# Designing a nanobody against a CheW-like protein

The target is a bacterial CheW-like domain-containing protein.

Target sequence: MMFLYVRVGNRDVALRLEDVEEVVKKKTLTPIPLSPPGFEGVMLLRGSPVPVYSLSSIMGEEKGEGKIVVVLKEKRGLLVDEVLGIKKGEPTPLSGSELASGTLGDTVVLDIEKIKRRIKW

Starting nanobody, numbered sequentially along the chain: QVQLVESGGRLVQTGGSLRLSCAASGDTSSAPLMGWFRQAPGKEREFVAAILIGIDSTYYADSVAGRFTISRDNAKNTVALQMNSLKPEDTAIYYCAARAKGRDGRVSWYWGQGTQVTVSS

Computed backbone of the complex, before any changes:
Amino acid sequence: MMFLYVRVGNRDVALRLEDVEEVVKKKTLTPIPLSPPGFEGVMLLRGSPVPVYSLSSIMGEEKGEGKIVVVLKEKRGLLVDEVLGIKKGEPTPLSGSELASGTLGDTVVLDIEKIKRRIKW
Amino acid sequence: QVQLVESGGRLVQTGGSLRLSCAASGDTSSAPLMGWFRQAPGKEREFVAAILIGIDSTYYADSVAGRFTISRDNAKNTVALQMNSLKPEDTAIYYCAARAKGRDGRVSWYWGQGTQVTVSS
């Protein structure tokens, strides 16, 4: 299984590449009044609106530069600081985590379905 | 739909160099990731190198880092893999790959037919 490794604040995490539609530089985000915590705004990607959420905020991590958007298949973006690499791996399952499904060595694999529930996508 | 055609595979001696090329055609404007994978006899297909188009960044498997260079030519819609300091362990069928939207609007992997690279001792 292929994974996208990203930096969020001072932490590295992995996303399943199958959940990723594309990775783009952050563009202008249009804020929406009364949006929930962690919502950064709407980015236009080739004319289509993409709601963008701060992964650092979702994880309770310190904010970094937040210069890259990972666009998911559900047409939502996760704001991250850096893309570190693409690697094949077999995660060790992790139970009881509110956001993760497993680990790849010391790196946590985030579960997009759990993230969706956290932020009420 | 994205179609990929590899070329350039041949027999080379250990320590030699080789350049593979991949011509992409069809709906390539929606190919946010292009790269190279390889499969040696009796082994699973493994990641070699990729370009994330939306952030103009390159990534490599540890086994080839520093020896291989992936590059893209937007004018010719081609992706190349420059392979230096070749080892017998690099012997494999090399596949060009892209993650792109299909006609169903979903992002999936598209593969070329492969090109054989053989590194003799």

All structures and binding outcomes here are computed predictions, and none has been checked by experiment.

## Step 1

Q: What happens when the starting nanobody is changed from I to V at position 55, in CDR2?

A: Predicted affinity falls. The binder's I55 rests against target residues V23, V24, K25 and V83. Valine, one carbon shorter, keeps V23 and V24 and picks up the target's I68, but loses K25 and V83. Nearby, the binder's L52 lets go of target V23, while its R99 gains contact with target E18. This largely hydrophobic patch seems to need the reach of isoleucine, and the starting design remains the current lead.

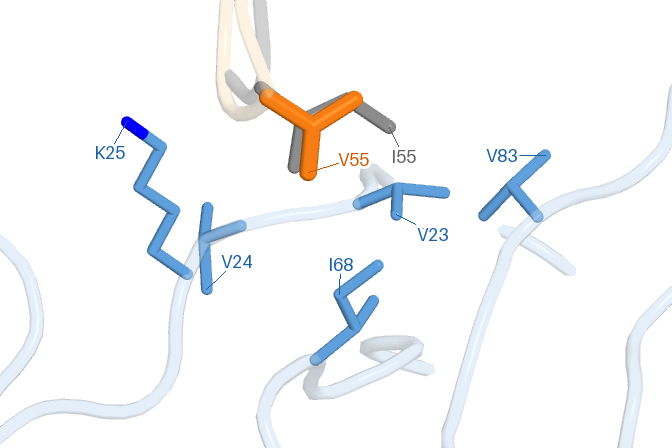
I to V at position 55 beside target V23, V24, K25, I68 and V83, with the old side chain in gray, the new one in orange and target residues in blue. Throughout, dashed lines are the polar contacts of just the one model drawn; the text follows the consensus of the predictions, so the two can differ.

## Step 2

Q: How does the design respond to T to P at position 58, also in CDR2?

A: Predicted affinity rises, and P58 is carried forward. Neither threonine nor proline makes lasting contact with the target, so the contacts do not explain the gain. Proline restricts the backbone and might steady the neighboring binder residue Y59, which does touch the target, but that is only a guess.

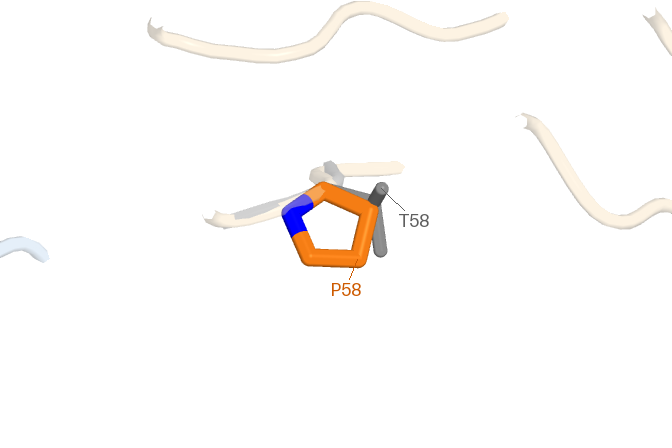
T to P at position 58, with no target residue near enough to be drawn.

## Step 3

Q: With P58 in place, what does I to F at position 55 do?

A: Predicted affinity falls sharply, and the mutation is dropped. Isoleucine fits against the target's V23, V24, K25 and V83, whereas the phenylalanine variant cannot be placed on the target with confidence. Both side chains are hydrophobic, so shape is the likely problem: a broad, rigid ring may not fit where a compact, branched chain does.

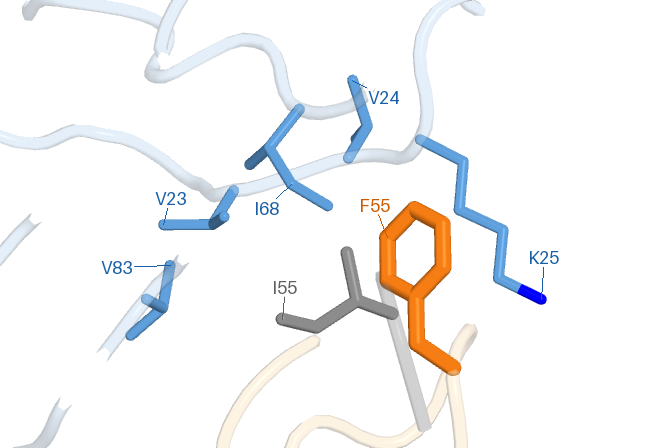
I to F at position 55, with the variant laid onto the earlier design's pose beside target V23, V24, K25, I68 and V83.

## Step 4

Q: In CDR3, what is the effect of R to W at position 99?

A: The result is a large fall in predicted affinity, so R99 stays. This binder arginine hydrogen-bonds to the backbone of target L17 and V20 and leans on L17, although it also lies near the like-charged target K73. With tryptophan, no reliable binding arrangement emerges. Arginine's long, flexible chain ends in a group well suited to donating hydrogen bonds to backbone carbonyls, which a bulky ring probably cannot imitate here.

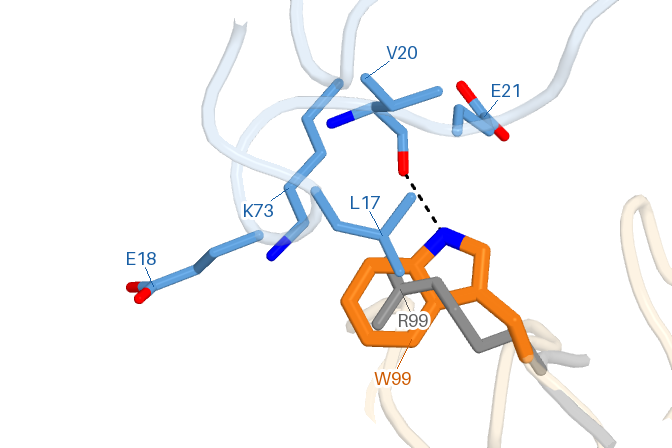
R to W at position 99, shown with target L17, E18, V20, E21 and K73.

## Step 5

Q: And what about R to Y at position 99?

A: Predicted affinity again falls far below that of the current lead, which is kept. Tyrosine offers a hydroxyl for hydrogen bonding, yet the model finds no convincing way to dock the variant. Removing the positive charge near target K73 apparently counts for less than giving up arginine's hold on the backbone of target L17 and V20.

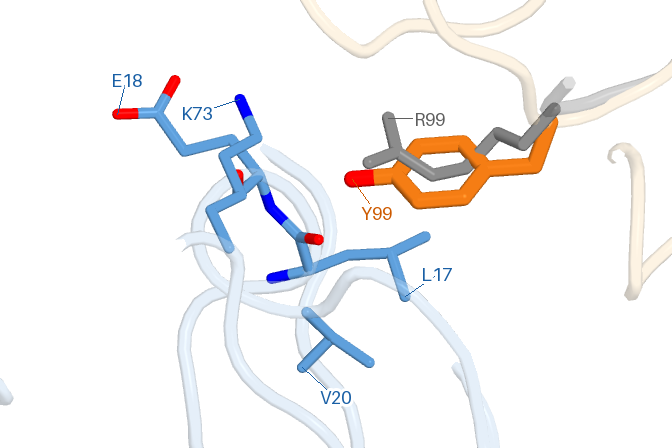
R to Y at position 99, with the variant overlaid on the earlier design's pose near target L17, E18, V20 and K73.

## Step 6

Q: What comes of L to F at position 33, in CDR1?

A: Predicted affinity falls steeply, and leucine is retained. In the current lead, the binder's L33 only grazes target L17 and I86. Phenylalanine presses against both, and the binder's R99 gains packing and a hydrogen bond to the backbone at target E18. These added contacts do not account for the loss. The ring may crowd the interface or strain the binder, a reminder that more contact need not mean a better fit.

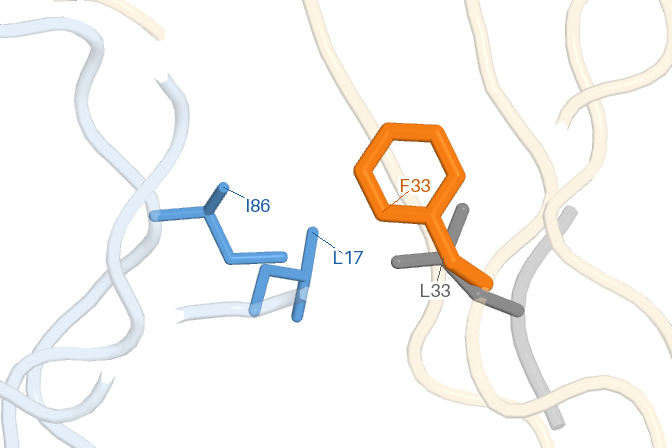
L to F at position 33, shown with target L17 and I86.

## Step 7

Q: How does K to L at position 101, in CDR3, compare with the current lead?

A: Predicted affinity is essentially unchanged, and the current lead keeps its lysine. The binder's K101 lies against target E21 and forms a salt bridge with it, but is also close to the positive target K75. Leucine makes no persistent contact at all. Attraction and repulsion may roughly cancel for lysine, which would explain why losing the salt bridge costs so little.

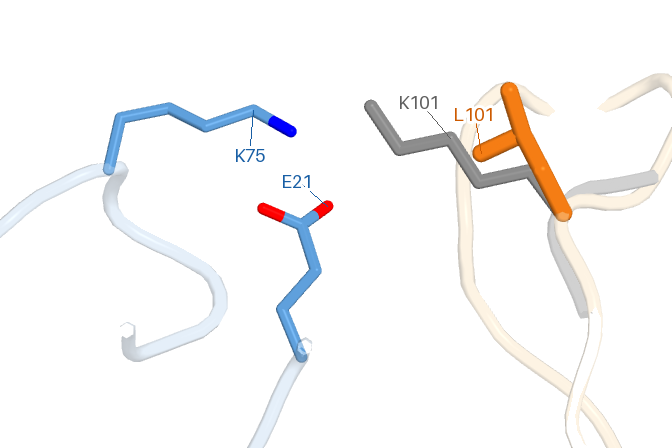
K to L at position 101, shown with target E21 and K75.

## Step 8

Q: Back in CDR2, what follows from G to L at position 54?

A: There is a large fall in predicted affinity, so glycine stays. The binder's G54 just brushes target V23, V24 and K25. Leucine adds packing on target E22 and V24, but the binder's I55 loses its contact with target V83, and its Y59 loses a hydrogen bond to the backbone of that same residue. The added side chain plausibly wedges the loop out of place, or prevents a turn that glycine makes easily.

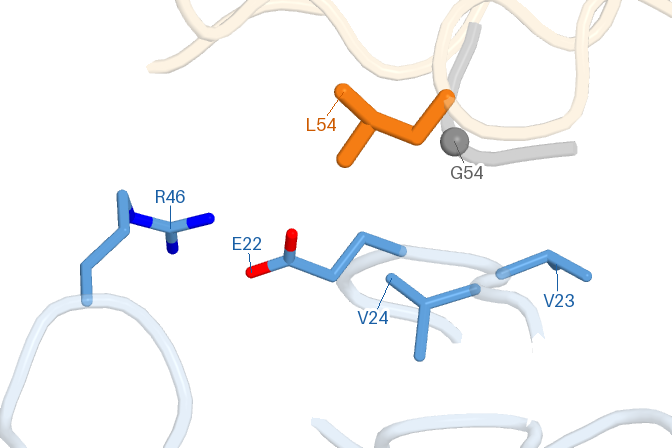
G to L at position 54, shown with target E22, V23, V24 and R46.

## Step 9

Q: What does the model make of S to A at position 29, in CDR1?

A: Predicted affinity rises, and A29 joins P58 in the current lead. Position 29 has no stable contact with the target before or after the mutation. Elsewhere, the binder's R99 gains a hydrogen bond to the backbone of target E18, and its P32 loses contact with target E21. The benefit is presumably indirect, perhaps through the shape of CDR1. The new bond alone is a weak explanation, since it also appears in step 6.

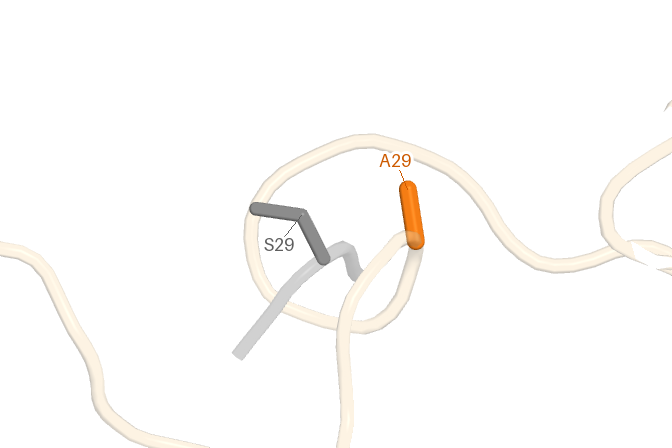
S to A at position 29, with the old binder laid onto the new pose and no target residue close enough to be drawn.

## Step 10

Q: Where does Y to A at position 59, in CDR2, leave the design?

A: Predicted affinity falls a long way, and the mutation is discarded. The binder's Y59 lies along target V83, L84 and G85 and hydrogen-bonds to the backbone of V83. Alanine removes both ring and hydroxyl, and the variant has no dependable modelled position on the target. This suggests that the tyrosine anchors the nanobody to this strand.

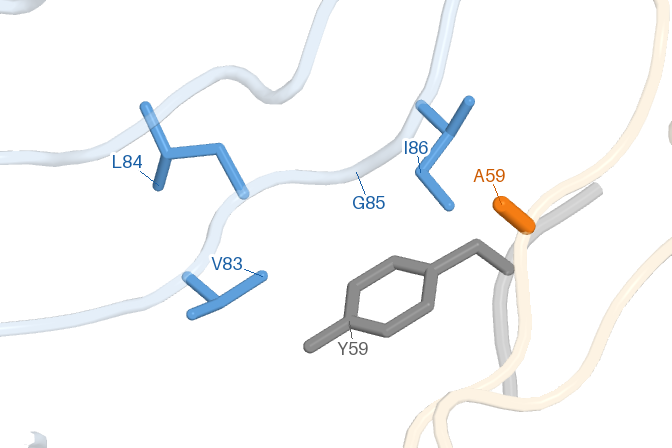
Y to A at position 59, shown with target V83, L84, G85 and I86.

## Step 11

Q: Now that the current lead carries A29, how does R to Y at position 99 fare?

A: Once more predicted affinity falls heavily, and arginine is kept. In this background the binder's R99 hydrogen-bonds to the backbone of target L17, E18 and V20. The tyrosine variant still cannot be docked with confidence, so the preference for arginine holds with either serine or alanine at position 29.

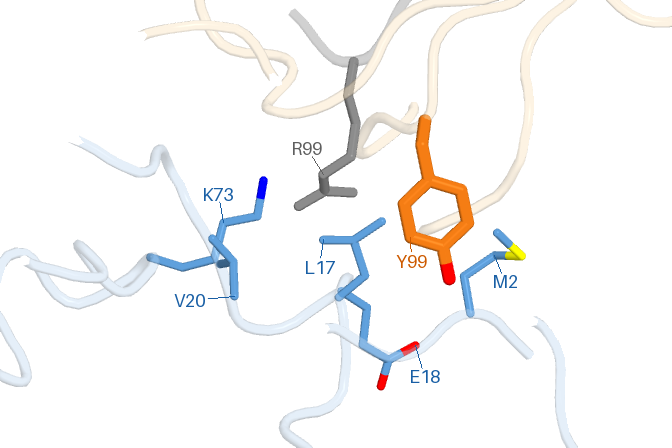
R to Y at position 99, shown with target M2, L17, E18, V20 and K73.

## Step 12

Q: What results from P to S at position 32, in CDR1?

A: Predicted affinity rises, and S32 enters the current lead alongside A29 and P58. Proline only rests on target E22. Serine keeps that contact and adds a hydrogen bond to the backbone of target E21. Unlike proline, it has a hydroxyl and a backbone NH, so it probably suits the polar groups of this strand better.

The change spreads across the interface. The binder's R45 gains a backbone hydrogen bond to target K88, its L52 reaches target V83, and its Y59 reaches target I86. In exchange, binder L33 loses contact with target L17, and binder R99 loses its bond to target E18.

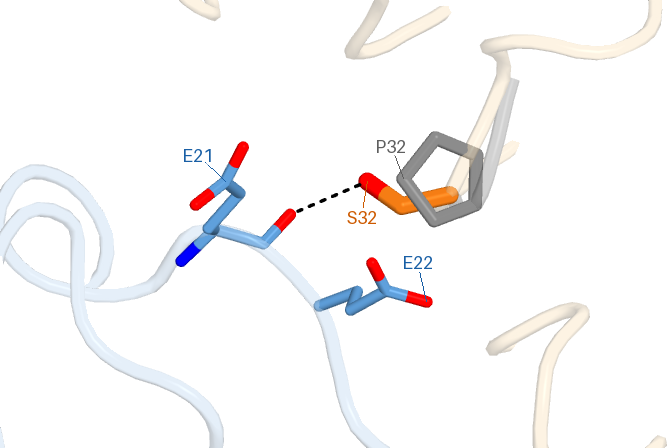
P to S at position 32, shown with target E21 and E22.

## Step 13

Q: How does S to M at position 32 turn out?

A: Predicted affinity falls, so serine stays. Methionine lies against target E21 and E22 but lacks serine's hydrogen bond to the E21 backbone. The binder's R99 also loses its bonds to the backbone of target L17 and V20, and its Y59 comes away from target I86. With proline and methionine both ranking below serine, this spot appears to favor a small polar residue over nonpolar packing.

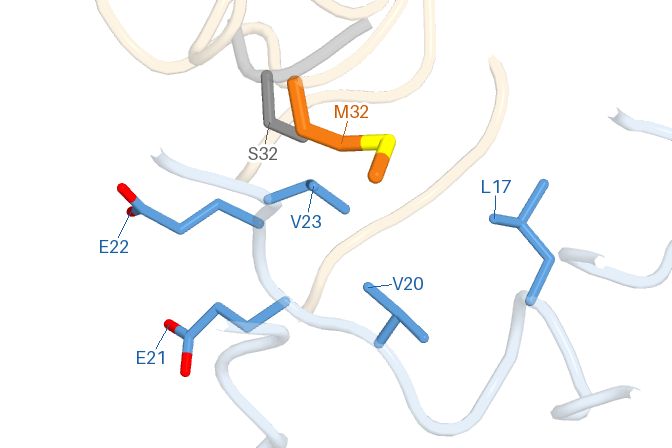
S to M at position 32, shown with target L17, V20, E21, E22 and V23.

## Step 14

Q: What is the outcome of I to M at position 55?

A: Predicted affinity falls substantially, and I55 is retained. In the current lead, isoleucine touches target V23, V24, K25, I68 and V83, and methionine keeps all but V83. The binder's L52 also leaves target V83, its Y59 loses the hydrogen bond there, and its R45 loses the bond to target K88. A new salt bridge from binder R99 to target E18 does not compensate. Taken with valine and phenylalanine, the result suggests that the patch needs both the size and the branched shape of isoleucine.

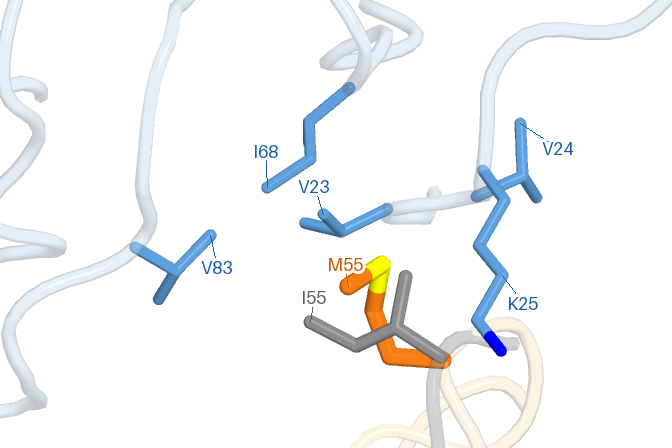
I to M at position 55, shown with target V23, V24, K25, I68 and V83.

## Step 15

Q: What does Y to L at position 59 bring?

A: It brings a large fall in predicted affinity, and tyrosine stays. Leucine still touches target V83, G85 and I86, but loses L84 and the hydrogen bond to the V83 backbone. Other binder contacts go too: R45 with target K88, F47 with target M2, and L52 with target I86. As with alanine, a purely aliphatic side chain seems insufficient, though neither mutation separates the value of the ring from that of the hydroxyl.

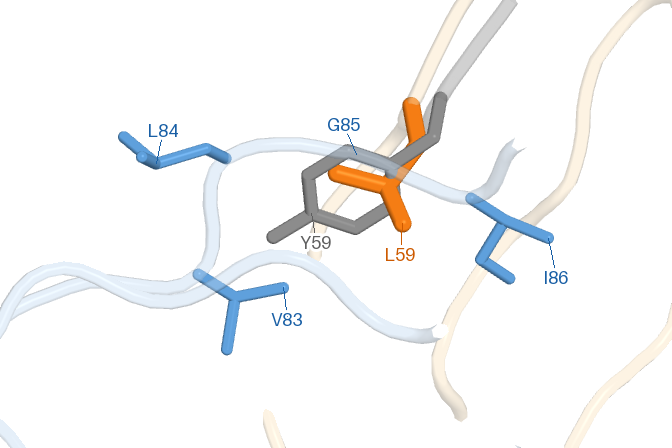
Y to L at position 59, shown with target V83, L84, G85 and I86.

## The final design and what the target wants

The best design is the one from step 12, carrying S to A at position 29, P to S at position 32 and T to P at position 58. Its predicted affinity is far above the starting nanobody's, and its interface is modelled with confidence.

Final sequence: QVQLVESGGRLVQTGGSLRLSCAASGDTASASLMGWFRQAPGKEREFVAAILIGIDSPYYADSVAGRFTISRDNAKNTVALQMNSLKPEDTAIYYCAARAKGRDGRVSWYWGQGTQVTVSS

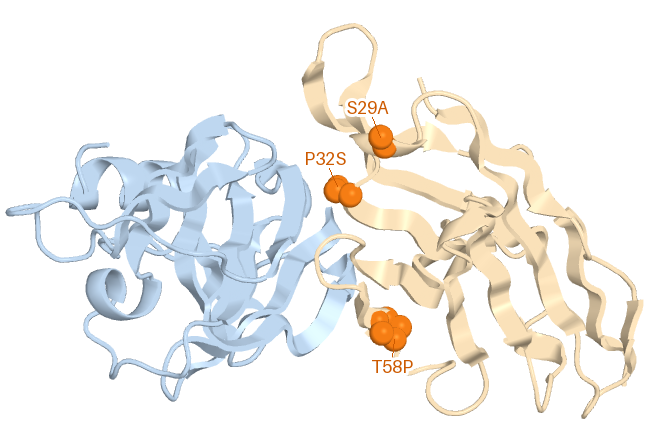
The whole final complex, with the target in pale blue, the binder in pale orange and the side chains that differ from the start as orange spheres.

The predictions favor a binder that pairs snug hydrophobic packing with hydrogen bonds to the target's backbone. In CDR2, they favor isoleucine at 55 for the patch around target V23, V24, I68 and V83, tyrosine at 59 along target V83 to I86, and glycine at 54. In CDR3, they favor arginine at 99 for the backbone of target L17 and V20, while lysine and leucine do about equally well at 101. In CDR1, they favor a small polar serine at 32 beside target E21, and leucine at 33. Alanine at 29 and proline at 58 help without steady target contact.

Other binder residues contribute contacts but are untested: F37 and F47 on target M2, E44 and R45 at target K88, L52 in the hydrophobic patch, V107 on target E21 and W109 on target L17.

The predictions argue against aromatic rings at binder positions 33, 55 and 99, added bulk at 32 and 54, valine or methionine at 55, and an aliphatic replacement for Y59. Above all, they disfavor gaining new contacts at the cost of the hold on target V83 or on the backbone of target L17 and V20.